Biochemist: The target is a LuxR family transcriptional regulator from Actinomycetes.

Target sequence: MEKISLTALARQHLDIARDGNGGRSAHTIFGGHEHALRQTLIALADGNELAEHESPGEATLQVLLGRVRLVAEQASWDGMAGDHLIIPSTRHSLKALADSVVLLTVVKQPAR

Starting minibinder: HLSREELEELKRILNEMLDILDTMQFNAKYLGMPEASATDAQRKLFAFLGNYSPEFKDNFYTEQMDILFEILRRVEKALQ

Computed backbone of the complex, before any changes:
Amino acid sequence: MEKISLTALARQHLDIARDGNGGRSAHTIFGGHEHALRQTLIALADGNELAEHESPGEATLQVLLGRVRLVAEQASWDGMAGDHLIIPSTRHSLKALADSVVLLTVVKQPAR
Amino acid sequence: HLSREELEELKRILNEMLDILDTMQFNAKYLGMPEASATDAQRKLFAFLGNYSPEFKDNFYTEQMDILFEILRRVEKALQ
């Protein structure tokens, strides 16, 4: 059983995102080829985004720091630290409205 | 001919390689963040594979993982 500090990782990855990695950083908290579950910590410096794409499966997003906007078709949601967003199965994008860190949880088919 | 210890080590290495490829595929395809496969080991693997574009398609990752899965299957059978 492993212990992981989301607070420490969030700060670390926000620093990485700011320091010339195109304003973005991602770190796999849990997952792998044998697992359906994948949890990815994503840091976005202010104004950066994940471009519109399809969801790989059922997904949720928890905001750990900052403020983000998820945009799908003609609807949008703003989330702040402590908020939990349900990600639509349709195409969507995510924009940081401030320096932000989110935890993305996805259930997908294992590669095997 | 490999000992049980050597087979267990090979199994561990194969699983690590598969996890790297799975993560690279997920970050590139589903997050649109190909740059996020960014541990030093992942960067070295990606650079080694780096003659392949995103247009090389999902088939590249799938093909590489299929080869590793077959080797892993044989290792797992030998450990039974």

Structural biologist: All structures and effects on binding here are computed predictions, with no experimental measurements behind them.

Biochemist: What does L31R do? The binder's Leu31, on helix 1, rests against the target's Ile42.

Structural biologist: The variant is inferior by the score, so the starting design remains the parent. The pose shifts, Arg31 meets target Ala51 instead, and binder Met33 leaves target residues 24 to 26. A charged side chain probably suits the greasy Ile42 poorly.

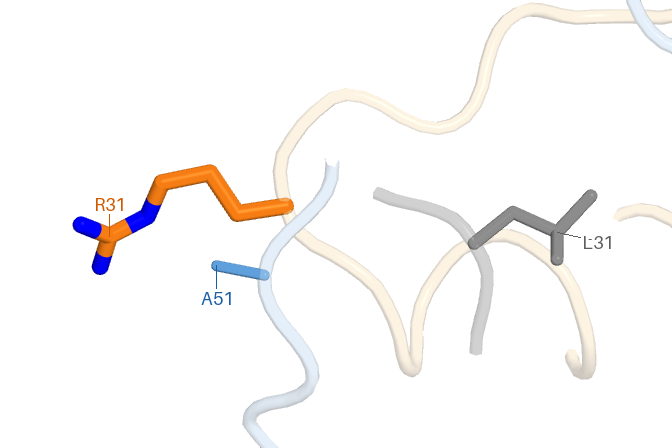
L31R near target Ala51, with the old binder overlaid on the new pose; old side chains are gray, new ones orange and target residues blue. Dashes in these pictures mark polar contacts in a single prediction; the discussion ignores those that don't recur across predictions.

Biochemist: Binder Asp19, on the same helix, hydrogen-bonds to the side chain and backbone of target His33. How about D19F?

Structural biologist: By the score, it is inferior. Phe19 lies against target Thr28, Gly31 and Gly32, and binder Asn15 also lets go of His33. The nonpolar ring apparently cannot make up for the lost hydrogen bonds.

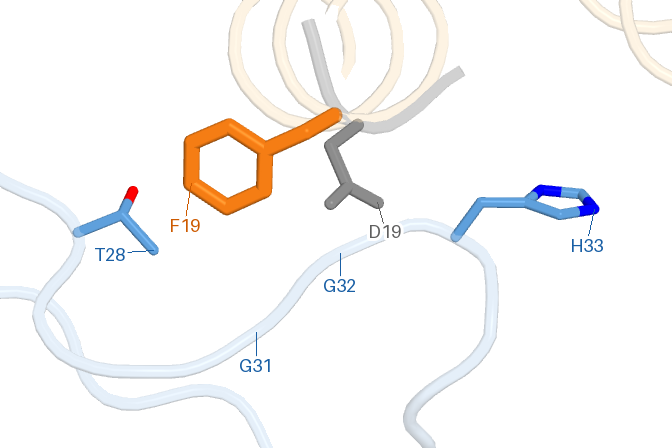
D19F with target Thr28, Gly31, Gly32 and His33.

Biochemist: And F26M? Phe26, further along binder helix 1, covers target Arg38, Pro56, Leu104 and Val106.

Structural biologist: The two are about level, and the parent stays. Met26 retains Arg38 and Val106, while binder Gln25 and Tyr30 pick up target Lys108. A long hydrophobic side chain seems adequate, perhaps helped by those neighbours.

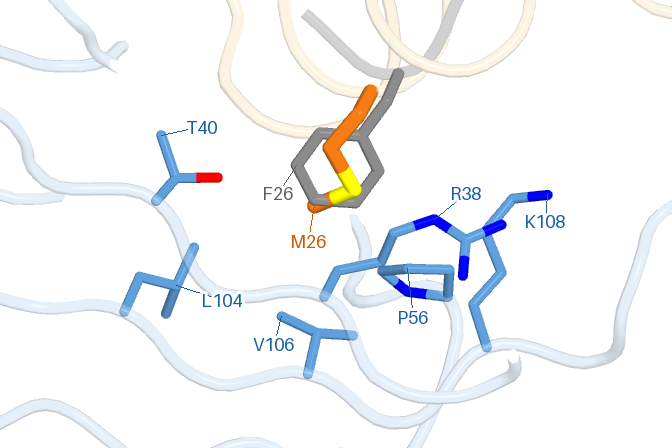
F26M among target Arg38, Pro56, Leu104 and Val106.

Biochemist: Take D22N/L72F. Binder Asp22, on helix 1, touches target His33 and forms salt bridges with Arg38 and Lys108. Leu72, on helix 3, has no lasting target contact.

Structural biologist: That pair is inferior by the score. Asn22 touches target Gly32 and His33 and hydrogen-bonds to Arg38, but a neutral amide cannot form salt bridges. Phe72 makes no stable contact either, though it could disturb the binder's own packing, so neither mutation can be singled out.

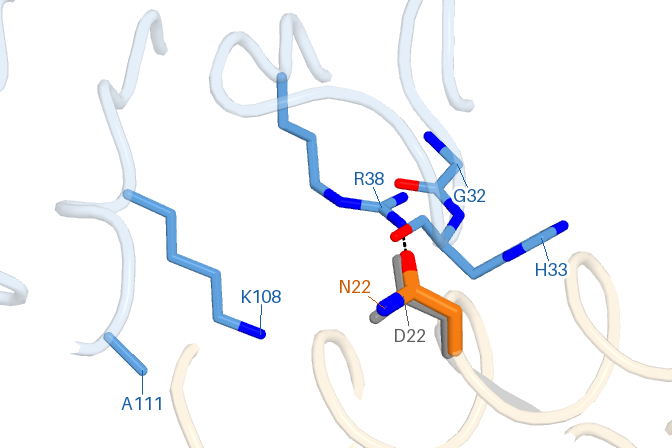
D22N beside target Gly32, His33, Arg38 and Lys108.

Biochemist: Binder Leu18, on helix 1, leans on target His33. What happens with L18F?

Structural biologist: The score rates it far inferior. No reliable pose emerges, so I cannot describe new contacts. The ring may simply be too bulky here.

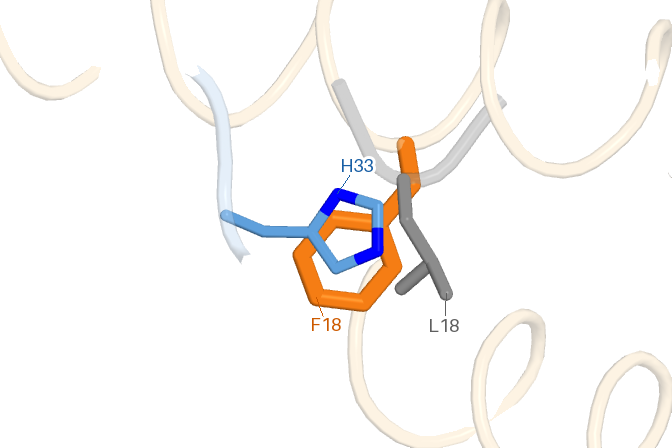
L18F with target His33.

Biochemist: What about D19S/E35Y? Binder Asp19 holds target His33, and Glu35, in the loop after helix 1, makes a salt bridge with target Arg24.

Structural biologist: This variant comes out inferior. Ser19 still hydrogen-bonds to the His33 side chain but misses its backbone, and Tyr35 finds no regular partner. Either loss could be responsible.

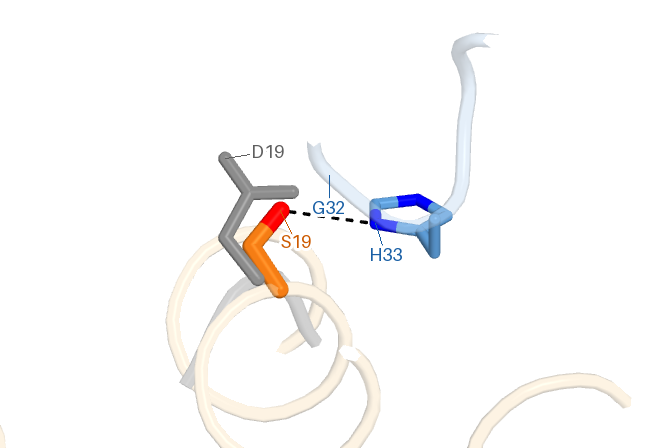
D19S near target Gly32 and His33.

Biochemist: Now D19H/D22R, replacing the binder aspartate that bonds to target His33 and the one paired with target Arg38 and Lys108.

Structural biologist: It is superior by the score and becomes the parent. His19 touches target Gly32 and hydrogen-bonds to the Gly31 backbone. Arg22 lies along target Gly32, His33 and Ala111 and bonds to the Gln109 backbone, despite the like charge of Lys108 nearby. Binder Glu35 also switches from target Arg24 to His27 and Thr28. Arginine's reach may help, but this pair alone cannot tell us.

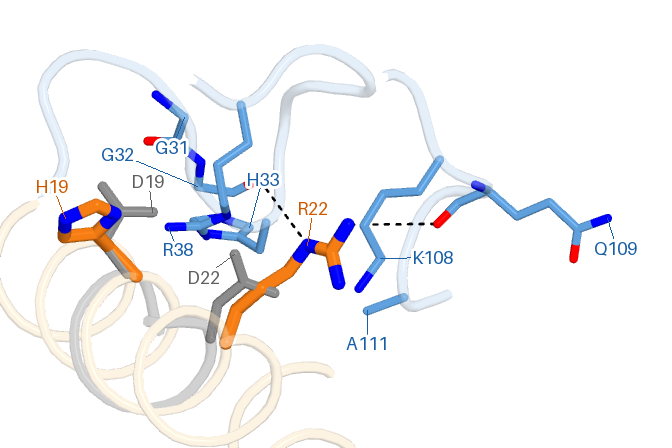
D19H/D22R with target Gly31, Gly32, His33, Lys108, Gln109 and Ala111.

Biochemist: Suppose R22D follows, keeping His19 but replacing the binder arginine that reaches target Gln109 and Ala111.

Structural biologist: Then the variant is far inferior by the score. Asp22 regains the salt bridges with target Arg38 and Lys108, but no longer reaches Gln109 or Ala111, and binder Asn15 loses target His33. This points to the arginine as the source of the gain.

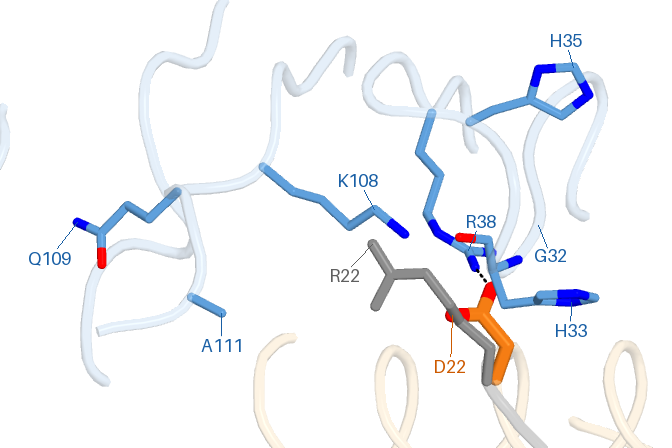
R22D with target His33, Arg38, Lys108, Gln109 and Ala111.

Biochemist: And H19D, keeping Arg22? Binder His19 currently contacts target Gly31 and Gly32.

Structural biologist: The score finds that superior, making it the new parent. Asp19 recovers both hydrogen bonds to target His33. A compact carboxylate seems to match the backbone and imidazole there better than histidine does.

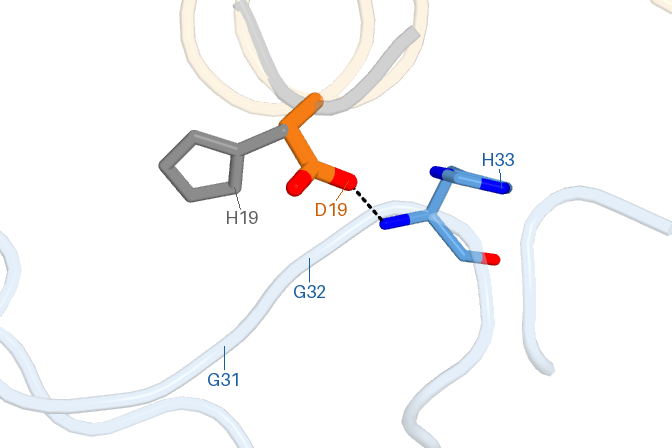
H19D beside target Gly31, Gly32 and His33.

Biochemist: In this parent, binder Arg22 touches target His33 and Ala111 and bonds to the Gln109 backbone. How does R22L fare?

Structural biologist: It is far inferior. Leu22 touches target Gly32 and His33 only, and binder Tyr30 loses its hydrogen bond to target Lys108. Merely avoiding a negative charge is apparently insufficient; the position seems to need length and a hydrogen-bond donor.

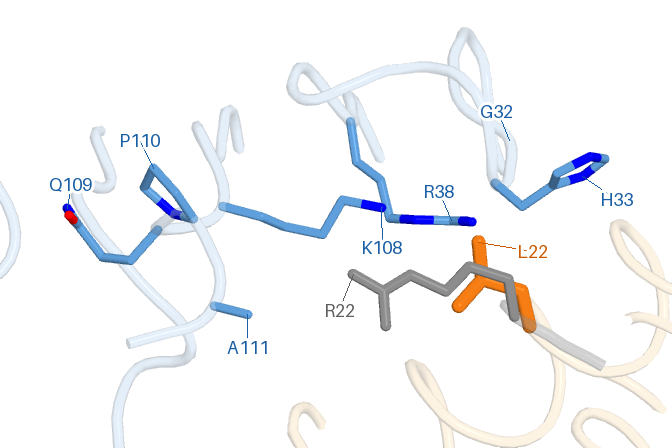
R22L with target Gly32, His33, Gln109 and Ala111.

Biochemist: Binder Met33, in the loop, lies along the target strand at Arg24, Ser25 and Ala26. What of M33Y?

Structural biologist: By the score, tyrosine is inferior. It keeps Arg24 and bonds to the backbones of target Asn21 and Arg24, but leaves Ser25 and Ala26, and binder Gly32 loses its backbone hydrogen bond to Arg24. Flexible methionine probably lets the loop sit more snugly.

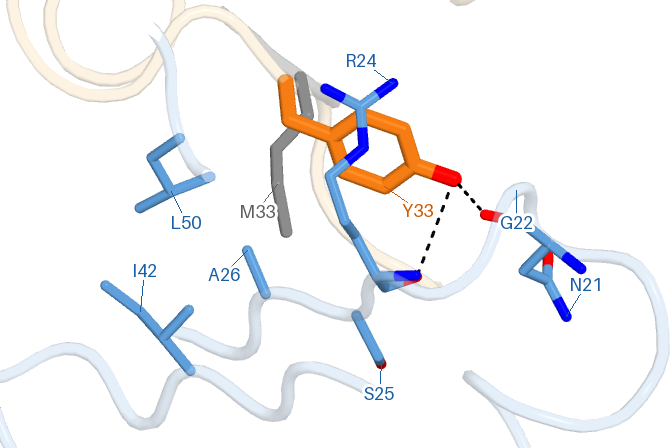
M33Y near target Asn21, Arg24, Ser25 and Ala26.

Biochemist: Consider D19P/F69Y. Binder Asp19 bonds to target His33, while Phe69, on helix 3, touches His33, Ala111 and Arg112.

Structural biologist: Together they are far inferior by the score. Pro19 touches target Gly32 and His33 without hydrogen bonding, and Tyr69 keeps only His33. Proline may also distort helix 1, but the two effects cannot be separated.

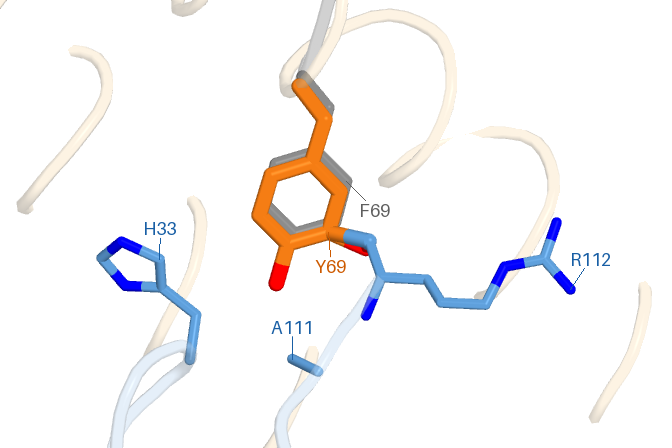
F69Y with target His33, Ala111 and Arg112.

Biochemist: What about R22D/A28S? Binder Arg22 spans target His33, Gln109 and Ala111, and Ala28, on helix 1, only grazes target His53.

Structural biologist: The score places it far below the parent. Asp22 pairs with target Arg38 and Lys108 again, Ser28 has no persistent contact, and binder Glu35 loses target His27 and the Thr28 backbone. Removing the arginine could account for this, as it did before, though serine may contribute.

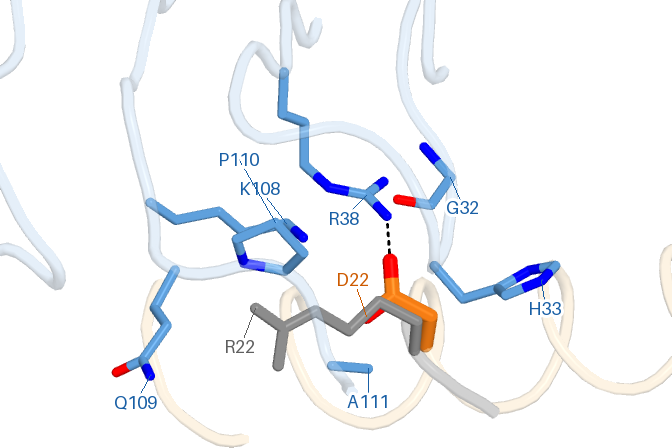
R22D among target His33, Arg38, Lys108, Gln109 and Ala111.

Biochemist: Binder Phe26 now covers target Arg38, Leu104 and Val106. How does F26V compare?

Structural biologist: It is inferior by the score. Val26 touches target Arg38 and Lys108 but neither hydrophobic residue. Valine is probably too short to reach them, and its branched shape is less comfortable in a helix.

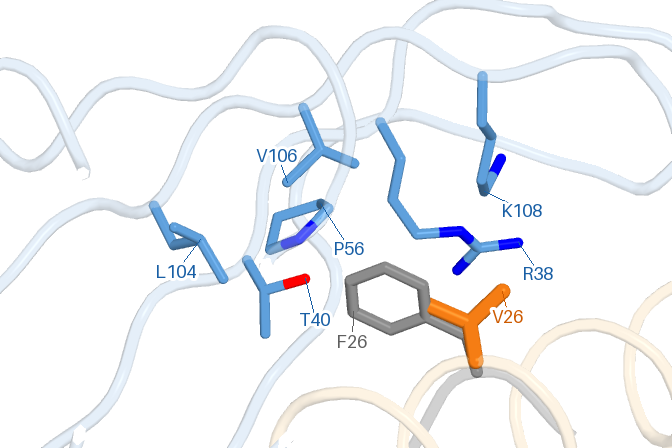
F26V with target Arg38, Leu104, Val106 and Lys108.

Biochemist: And F26M/E35Q? That changes the same binder ring along with Glu35, which touches target His27 and hydrogen-bonds to the side chain and backbone of Thr28.

Structural biologist: The result is a far inferior score. Met26 contacts target Arg38 and Lys108, Gln35 only brushes Ala26, and the hold of binder Asn15 and Asp19 on target His33 loosens. Methionine was tolerated earlier, which casts suspicion on Gln35. However, that was in another parent, where Met26 still reached target Val106, so both may matter.

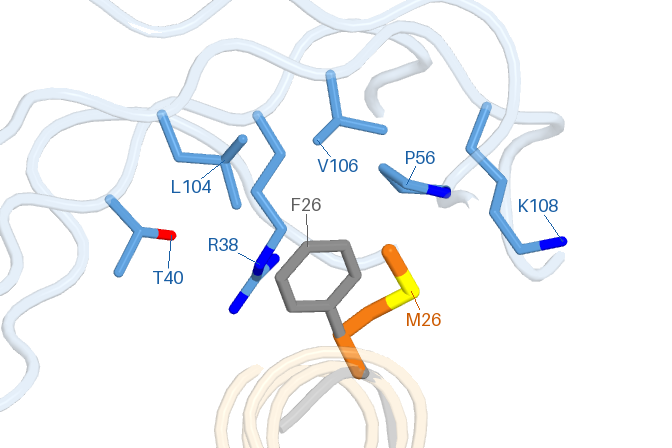
F26M with target Arg38, Leu104, Val106 and Lys108.

Biochemist: Binder Pro34, in the loop, makes only glancing contact with target Ala26. What does P34M do?

Structural biologist: It is far inferior by the score, and no trustworthy pose is predicted. So slight a contact does not explain that. Proline's rigidity may hold the loop in shape for its neighbours.

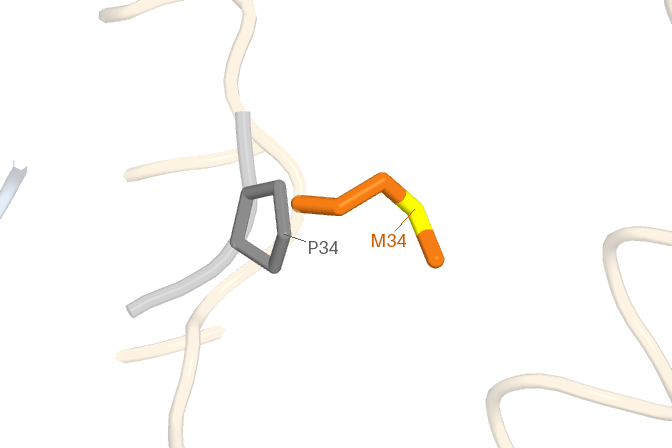
P34M overlaid on the parent's pose, with no target residue close enough to draw.

Biochemist: Binder Asp66, on helix 3, just skims target Arg112. How about D66N?

Structural biologist: The score is essentially unchanged, and the parent is kept. Asn66 has no consistent target contact, suggesting that this peripheral charge contributes little.

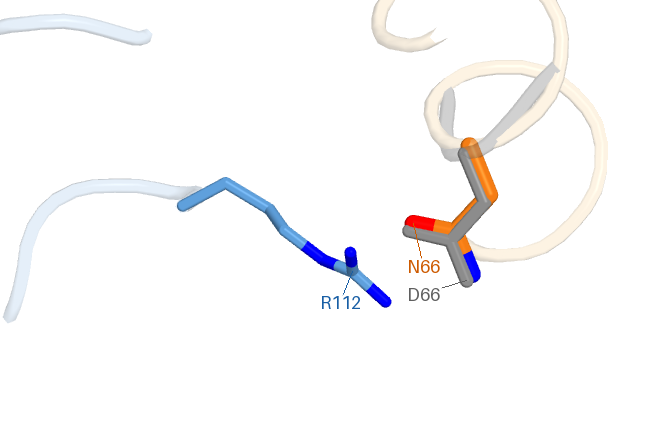
D66N near target Arg112.

Biochemist: Which design is best overall?

Structural biologist: The one carrying D22R alone, since position 19 has returned to aspartate. It is far superior to the start by the score, and its interface is predicted with confidence.

Its sequence: HLSREELEELKRILNEMLDILRTMQFNAKYLGMPEASATDAQRKLFAFLGNYSPEFKDNFYTEQMDILFEILRRVEKALQ

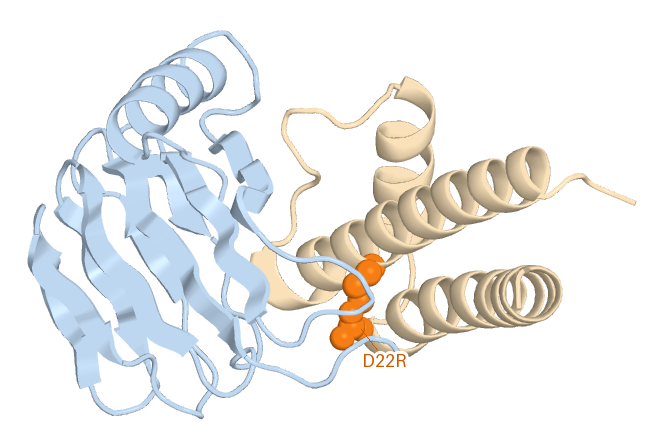
The final complex, with the target pale blue, the binder pale orange and the side chain changed by D22R as orange spheres.

Biochemist: So what does this target want from a binder?

Structural biologist: The predictions favor surrounding target His33 with binder Asn15, Leu18, Asp19, Arg22 and Phe69, with aspartate at 19 supplying hydrogen bonds. At 22 they favor arginine, which reaches target Gln109 and Ala111, even though the nearby positive charges would seem to invite an acid.

They also favor a large hydrophobic residue at binder position 26, over target Leu104 and Val106, and leucine at 31 against target Ile42. In the binder loop they prefer flexible Met33, rigid Pro34 and probably Glu35, bonded to target Thr28, although position 35 changes only in pairs.

The choices they disfavor are aromatic rings at binder positions 18, 19 and 33, aspartate or leucine at 22, a short side chain at 26, arginine at 31 and methionine in place of the loop's proline.